The starting design was a 70-residue minibinder, modelled against a tetratricopeptide repeat protein from Methanoregula sp.

Target sequence: MTQIIKNGGIPLEAQYMYHHALYLSMLGRKEEALNDFQRAIVIAPRFCEALNAMGNCLDELERYDEAVRKFDKLIEIDPNHTEARIKRETILKKISFSGKAPADPVKRHRIS

Starting binder: NNLDDYKLVLILEKDEDGKELFVKFIVEDEDGNEVSSEEFSIPLTEDITKEEIEAIIPKRAAEFLKRVLQ

Predicted starting complex, target first:
Amino acid sequence: MTQIIKNGGIPLEAQYMYHHALYLSMLGRKEEALNDFQRAIVIAPRFCEALNAMGNCLDELERYDEAVRKFDKLIEIDPNHTEARIKRETILKKISFSGKAPADPVKRHRIS
Amino acid sequence: NNLDDYKLVLILEKDEDGKELFVKFIVEDEDGNEVSSEEFSIPLTEDITKEEIEAIIPKRAAEFLKRVLQ
């Protein structure tokens, strides 16, 4: 099957940062990937693929409030973005379930 | 040249036997003319993992765009 992806209106530099971030994320280097996604968003604030990928990366890092904000921005730009809406709902359930839990008996330092 | 008006086109095509993934990157100017391109194939054998396949495309895309932006 043939898939053609065209990203008119997104500067090549933002696309470079986006693809580099995707690669880093797939290697498990999630915090470095977030830096590059953010650079892509600074260059192109309406870059929906970058917002989506950044939201997924934040979700994997369990930074749920930040992930929801990225998906909210994406949905604001593209209200019909099905994946973003599903991801947002799923993450909100994670927040409601885990964020309401009173038990945090040990504070943990996390490597980011 | 104003690279802000250029666009990246990615073409992904699996061959009829499902044994190779053809990938082509094209940078087009604002009029749709091809300015630069790169193409390659990824063999889809059992020796290559899904994670390796999914990492190759963004890695190569970033490398290609870096050369275009120089």
């Amino acid at each position: 099957m043939t898939q053609i992806i065209k990203n008119g209106g997104i500067p090549l530099e933002a696309q470079y940062m986006y693809h580099h971030a995707l690669y880093l994320s797939m290697l498990g280097r999630k915090e470095e990937a977030l830096n590059d996604f953010q650079r892509a968003i600074v260059i192109a604030p309406r870059f929906c693929e970058a917002l989506n990928a950044m939201g997924n990366c934040l979700d994997e890092l369990e930074r749920y409030d930040e992930a929801v904000r990225k998906f909210d921005k994406l949905i604001e730009i593209d209200p019909n973005h099905t994946e973003a809406r599903i991801k947002r709902e799923t993450i909100l359930k994670k927040i409601s379930f885990s964020g309401k839990a009173p038990a945090d008996p040990v504070k943990r330092h996390r490597i980011s | 040249n104003n690279l802000d008006d250029y666009k990246l086109v990615l073409i992904l095509e699996k061959d009829e036997d499902g044994k190779e993934l053809f990938v082509k990157f094209i940078v087009e100017d604002e009029d749709g003319n091809e300015v630069s391109s790169e193409e390659f194939s990824i063999p889809l054998t059992e020796d290559i993992t899904k994670e390796e396949i999914e990492a190759i495309i963004p890695k190569r895309a970033a490398e290609f765009l870096k050369r275009v932006l120089q």

The structures described here were predicted, and every effect on binding was computed from them rather than measured.

The binder's first strand paired with the target's N-terminal segment, with backbone hydrogen bonds from binder L8, L10, L12 and K14 to target N7, I5, Q3 and M1, respectively. Its helix lay along a target helix: binder E54 and A55 met target M26, binder P58, A61 and A62 gathered around target H19, and binder L65, K66 and L69 covered target Y16. This design was the first lead, and each candidate was built from and compared with the lead of the moment. All swaps refer to the binder.

## Candidate 1

L10->K/K14->R/E54->D/L65->Y made the modelled interaction much weaker. K10 kept the backbone bond to target I5 and added a hydrogen bond to target H19, but R14 lost the pairing with target M1. D54 still met target M26. The larger Y65 reached target H19, while binder L69 lost target Y16. A frayed strand end and a crowded helix are both plausible causes.

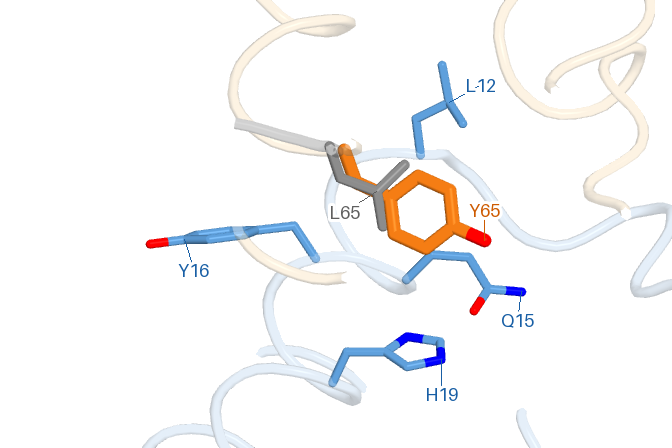
L65->Y is shown with target L12, Q15, Y16 and H19, with the old side chain gray, the new one orange and target residues blue. These views use one predicted model apiece and draw its polar contacts as dashes; the text goes by what most predictions agree on, which may be fewer bonds.

## Candidate 2

L10->W/L69->N brought a large predicted loss, and the binder could not be placed reliably. In the lead, L10 belonged to the paired strand and L69 lay against target L12, E13 and Y16. Tryptophan may have been too bulky, or asparagine a poor replacement for leucine's nonpolar surface.

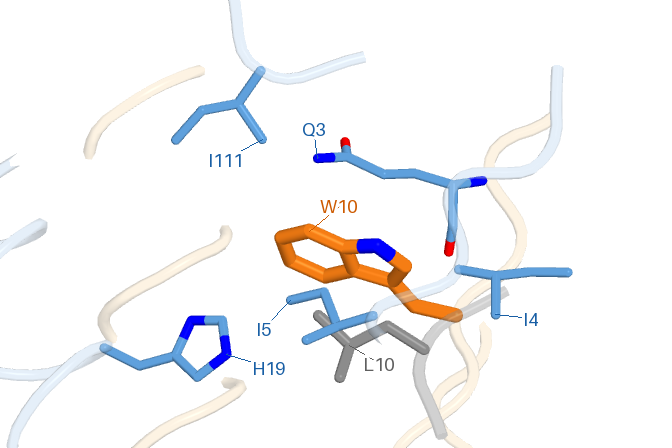
L10->W is shown with target Q3, I4, I5, H19 and I111.

## Candidate 3

With E13->N/K59->G, the predicted effect was neutral, and the lead stayed. N13 hydrogen-bonded to target T2, where glutamate had simply rested, and G59 gave up most of the contact with target Y23. Either both changes mattered little or they offset each other.

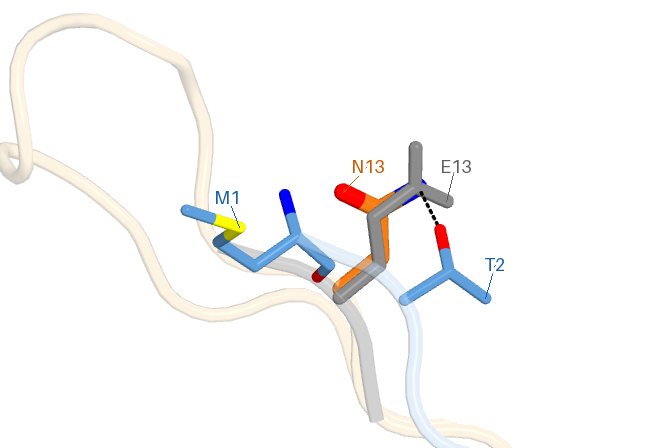
E13->N is shown with target M1 and T2.

## Candidate 4

The predicted effect of A61->N/K66->M was negative. N61 stayed against target H19 and gained a hydrogen bond to it, while M66 took over lysine's contact with target Y16. The contacts do not explain the loss, although a polar group can cost more to strip of water than its new bond repays.

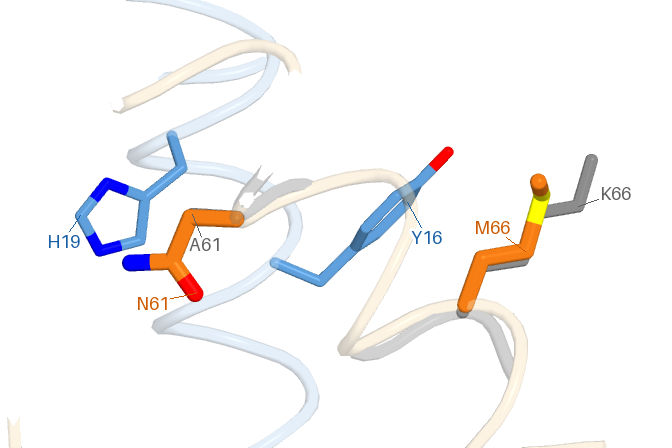
A61->N/K66->M is shown with target Y16 and H19.

## Candidate 5

L12->Q/E54->L/A62->I/L65->Y gave a large predicted loss and no dependable arrangement of the complex. Binder L12 had paired with target Q3, and E54 had met target M26. A62 and L65 had both sat against target Y16, so enlarging them together may have held the helices apart.

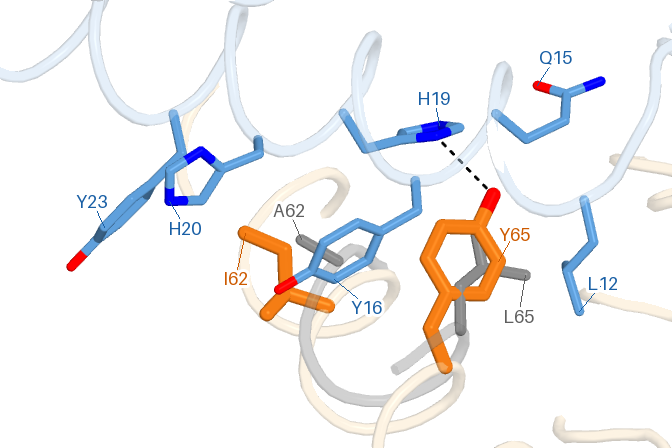
L65->Y/A62->I is shown with target L12, Q15, Y16, H19, H20 and Y23.

## Candidate 6

L10->M/P58->Q left the modelled interaction about as strong as before, and was not carried forward. M10 preserved the backbone bond to target I5. Q58 exchanged proline's packing against target H19 for a hydrogen bond, kept target L22 and Y23, and reached target M26. Both flexible side chains were apparently accommodated.

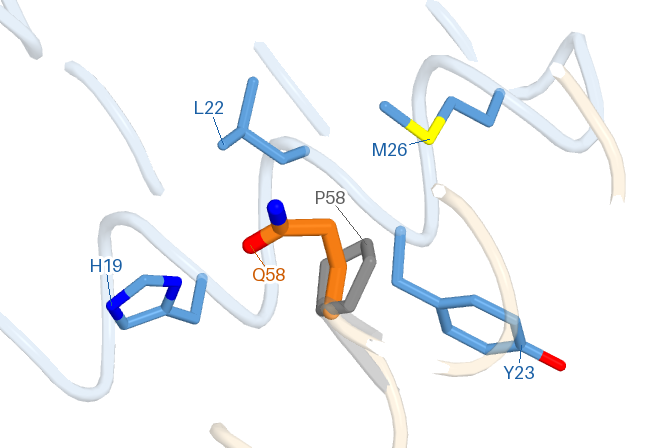
P58->Q is shown with target H19, L22, Y23 and M26.

## Candidate 7

For L8->F/E54->S/K59->V/A61->Y, the predicted effect was strongly negative, and the binder's position became uncertain. The old residues had touched target Q15, M26, Y23 and H19, respectively. A tyrosine in alanine's place against target H19 could have caused crowding, and valine suits helices poorly, but no swap was isolated.

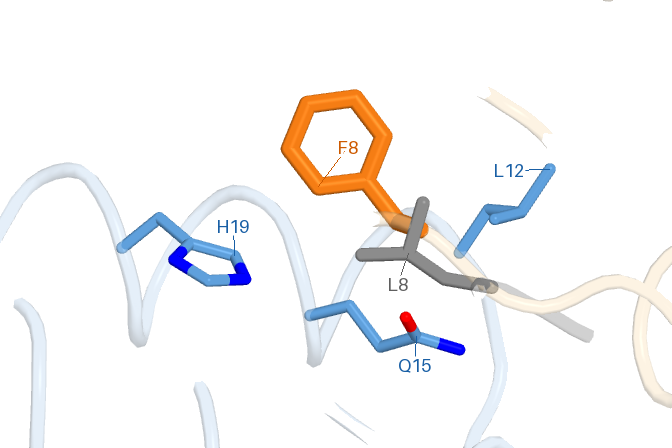
L8->F is shown with target L12, Q15 and H19.

## Candidate 8

The modelled interaction got weaker with V9->I/V68->A. I9 lay against target K6 as valine had, but A68 lost a faint contact with target L12, and binder K7 came away from target G8. These small changes offer no clear explanation.

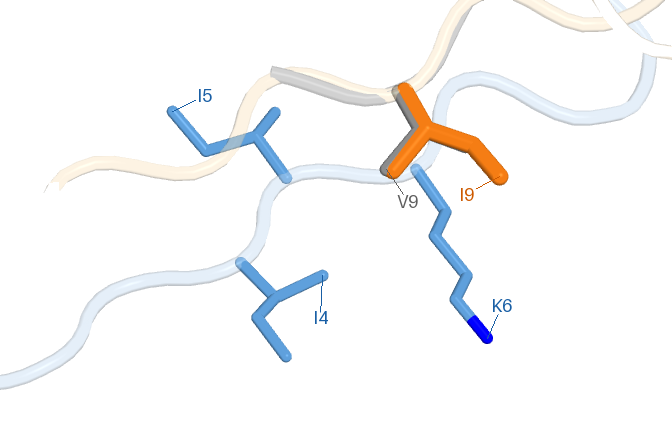
V9->I is shown with target I4, I5 and K6.

## Candidate 9

A large predicted loss followed D4->I/V9->E/L10->M/A62->W, with no trustworthy placement of the binder. D4 had only grazed target P11, and M10 had been tolerated in candidate 6. More suspect were the charge replacing V9, despite its nearness to target K6, and the large ring replacing A62 among target Y16, H19 and H20.

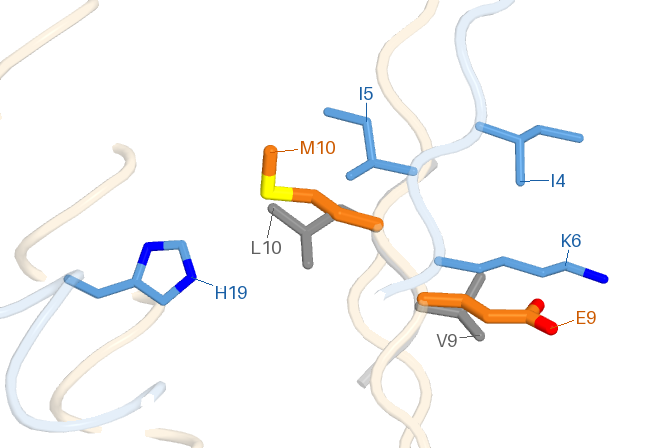
L10->M/V9->E is shown with target I4, I5, K6 and H19, with the variant laid onto the lead's pose.

## Candidate 10

L12->I/E13->D/A55->I/K59->P weakened the modelled interaction sharply. I12 kept its backbone bond to target Q3 but lost the packing there, and D13 added a hydrogen bond to target T2. I55 and P59 still met target M26 and Y23, while binder P58 lost target H19. Proline has no amide hydrogen, so a second one beside P58 may have distorted the helix.

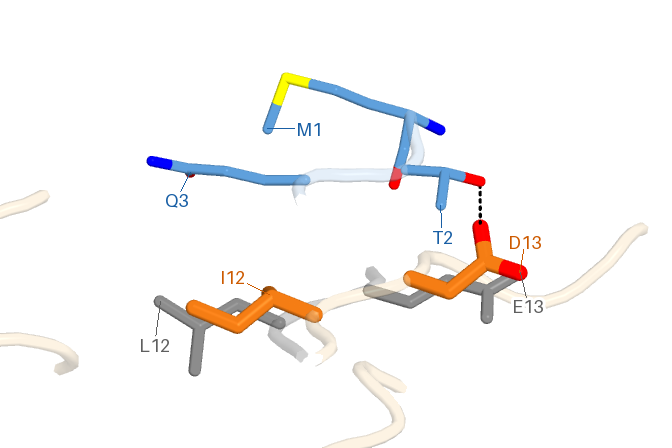
L12->I/E13->D is shown with target M1, T2 and Q3.

## Candidate 11

I11->K/P58->M had a strongly negative predicted effect. K11 pressed on target T2 and I4, which isoleucine had only brushed, and M58 added target M26 to proline's contacts. Binder V27, however, lost target L12. Burying lysine's charge may have been costly, but the contacts leave the cause open.

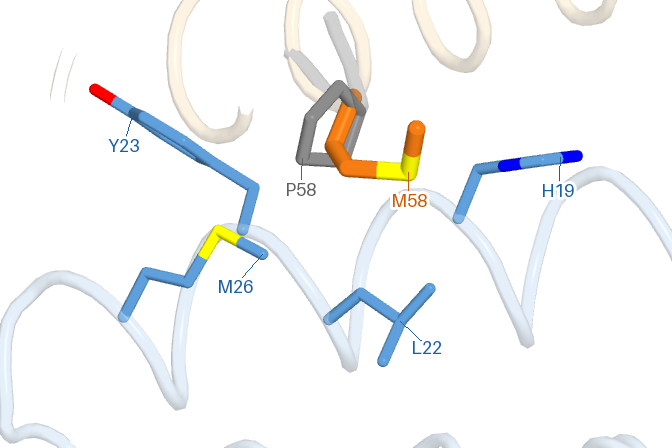
P58->M is shown with target H19, L22, Y23 and M26.

## Candidate 12

E13->S/A62->W produced a predicted loss. S13 still touched target T2. W62 retained alanine's contacts with target Y16, H19 and H20 and added a hydrogen bond to that tyrosine. Every enlargement at binder position 62 had accompanied a loss, suggesting limited room, though none was tested alone.

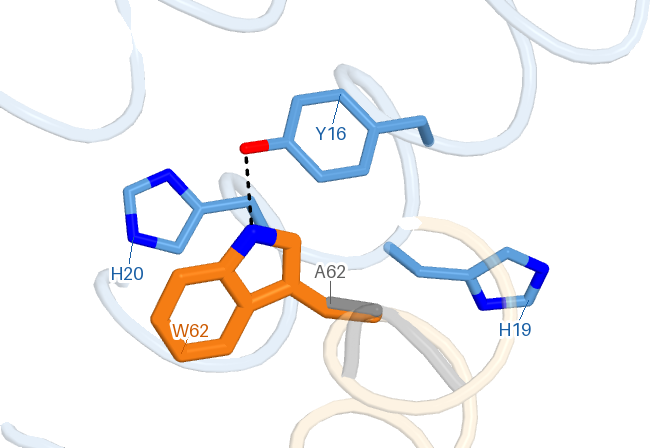
A62->W is shown with target Y16, H19 and H20.

## Candidate 13

K7->T/L10->E made the modelled interaction stronger, and this candidate became the current lead. T7 touched target K6 as well as G8. E10 kept the backbone bond to target I5 and added a hydrogen bond to target H19, linking the binder's strand to the target's helix. Carboxylate is a good partner for histidine, and removing a lysine near target K6 may have eased repulsion. K10 had also bonded to target H19 in candidate 1, so such a bond was no guarantee of a gain.

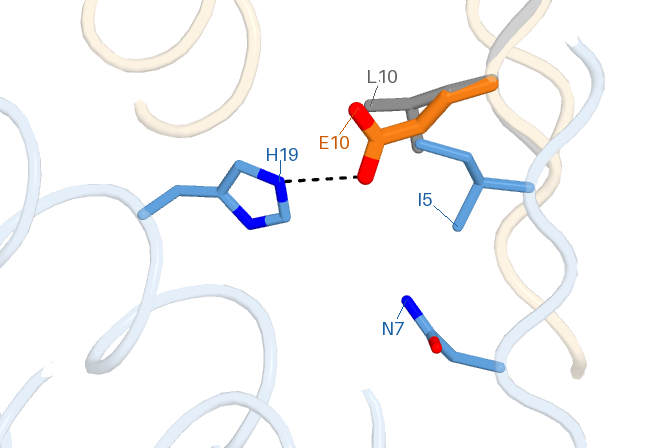
L10->E is shown with target I5, N7 and H19.

## Candidate 14

E10->I/I11->V/E30->A/P58->A brought no clear predicted change, so candidate 13 remained the current lead. I10 lost the hydrogen bond to target H19, and A58 also left that histidine while keeping target L22 and Y23. V11 stayed marginal and A30 stayed off the interface. Binder L8 lost target Q15, but binder T7 gained a hydrogen bond to the backbone of target N7. Either E10's bond was dispensable or other changes compensated.

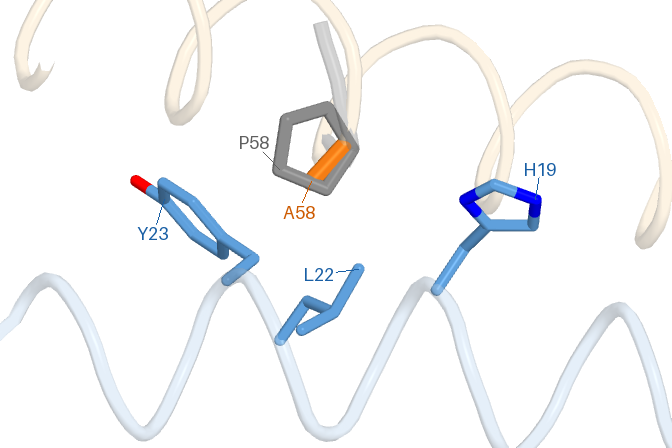
P58->A is shown with target H19, L22 and Y23.

## Candidate 15

With L8->I/P58->I, the modelled interaction became far weaker. I8 kept target Q15, added target L12 and formed a backbone bond to target N7. I58 shifted from target H19 toward M26, which binder E54 no longer touched. A side chain branched so close to the backbone may have fitted poorly between the helices.

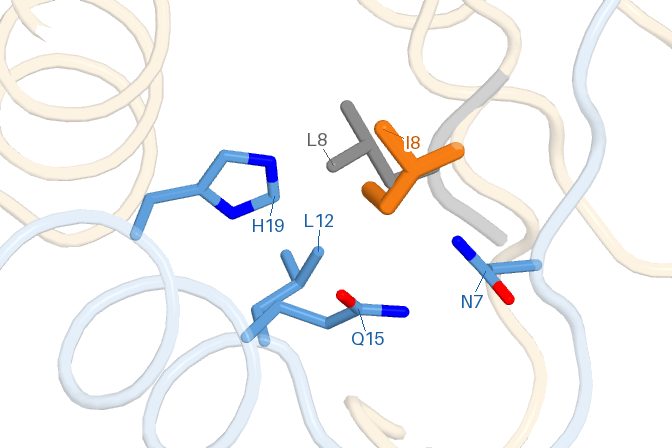
L8->I is shown with target N7, L12, Q15 and H19.

## Candidate 16

L8->F/E54->D/A55->K/P58->A gave a predicted gain and became the current lead. F8 extended from target Q15 to H19, the histidine that the smaller A58 no longer touched. D54 kept target M26, and K55 met both target M26 and Y23, plausibly through its long hydrocarbon stem. Alanine also favors helices more than proline does. F8 and D54 had each appeared in a large predicted loss and A58 in a neutral candidate, so the credit belongs to the combination.

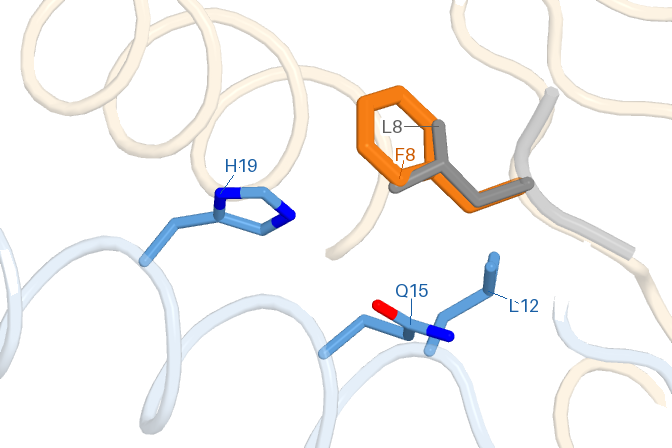
L8->F is shown with target L12, Q15 and H19.

## Candidate 17

The predicted effect of L3->R/Y6->F was negligible, and the current lead was kept. R3 lost a faint contact with target L12, while F6 rested on that leucine as tyrosine had. The tyrosine's hydroxyl therefore seemed to contribute little.

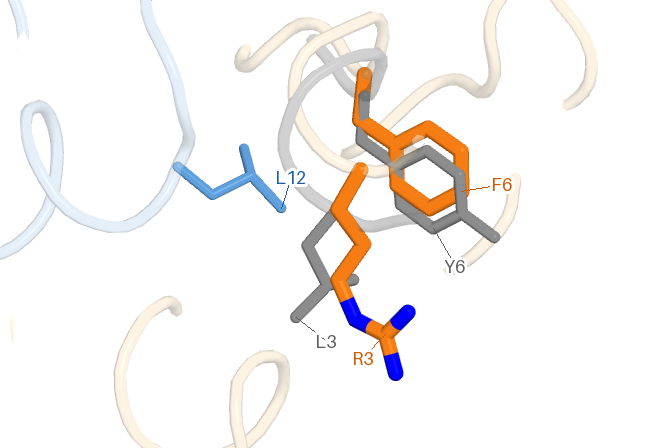
Y6->F/L3->R is shown with target L12.

## The final design and what the target wants

Candidate 16 was the best design overall, carrying K7->T/L8->F/L10->E/E54->D/A55->K/P58->A relative to the start.

Final binder: NNLDDYTFVEILEKDEDGKELFVKFIVEDEDGNEVSSEEFSIPLTEDITKEEIDKIIAKRAAEFLKRVLQ

Its interface was predicted with confidence, and its predicted binding was stronger than the starting design's. The model also showed binder I11 against target I4 and a salt bridge between binder E28 and target K6.

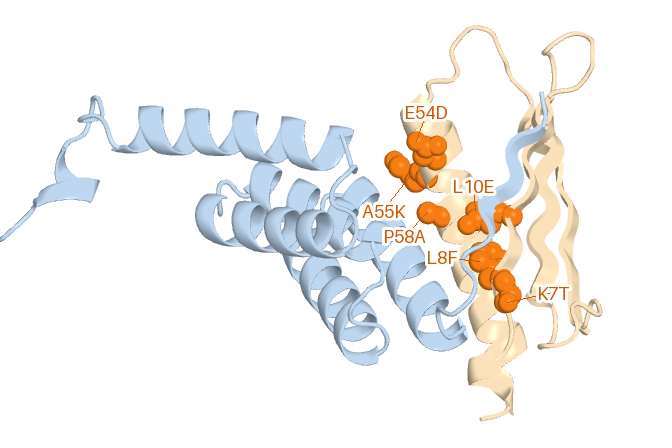
The whole final complex is shown with the target pale blue, the binder pale orange and the side chains that differ from the start as orange spheres.

The predictions favored a binder strand paired with target Q3 and I5, beside a helix covering the target from L12 to M26. On the strand, they favored threonine at 7, phenylalanine at 8 and glutamate at 10, the latter pair meeting target H19, with nonpolar residues kept at 9, 11 and 12. Position 10 also tolerated methionine or isoleucine.

On the binder's helix, they favored alanines at 58, 61 and 62, facing target Y16, H19, H20, L22 and Y23, and leucines at 65 and 69 against target Y16 and its neighbors. Aspartate at 54 and lysine at 55 suited the end near target M26, and glutamine was tolerated at 58.

The predictions disfavored designs with larger residues at binder positions 61, 62 or 65, methionine or isoleucine at 58, proline at 59, tryptophan at 10 or lysine at 11. Since every swap came with others, these preferences are inferences, and an added contact or hydrogen bond was by itself a poor guide to predicted binding.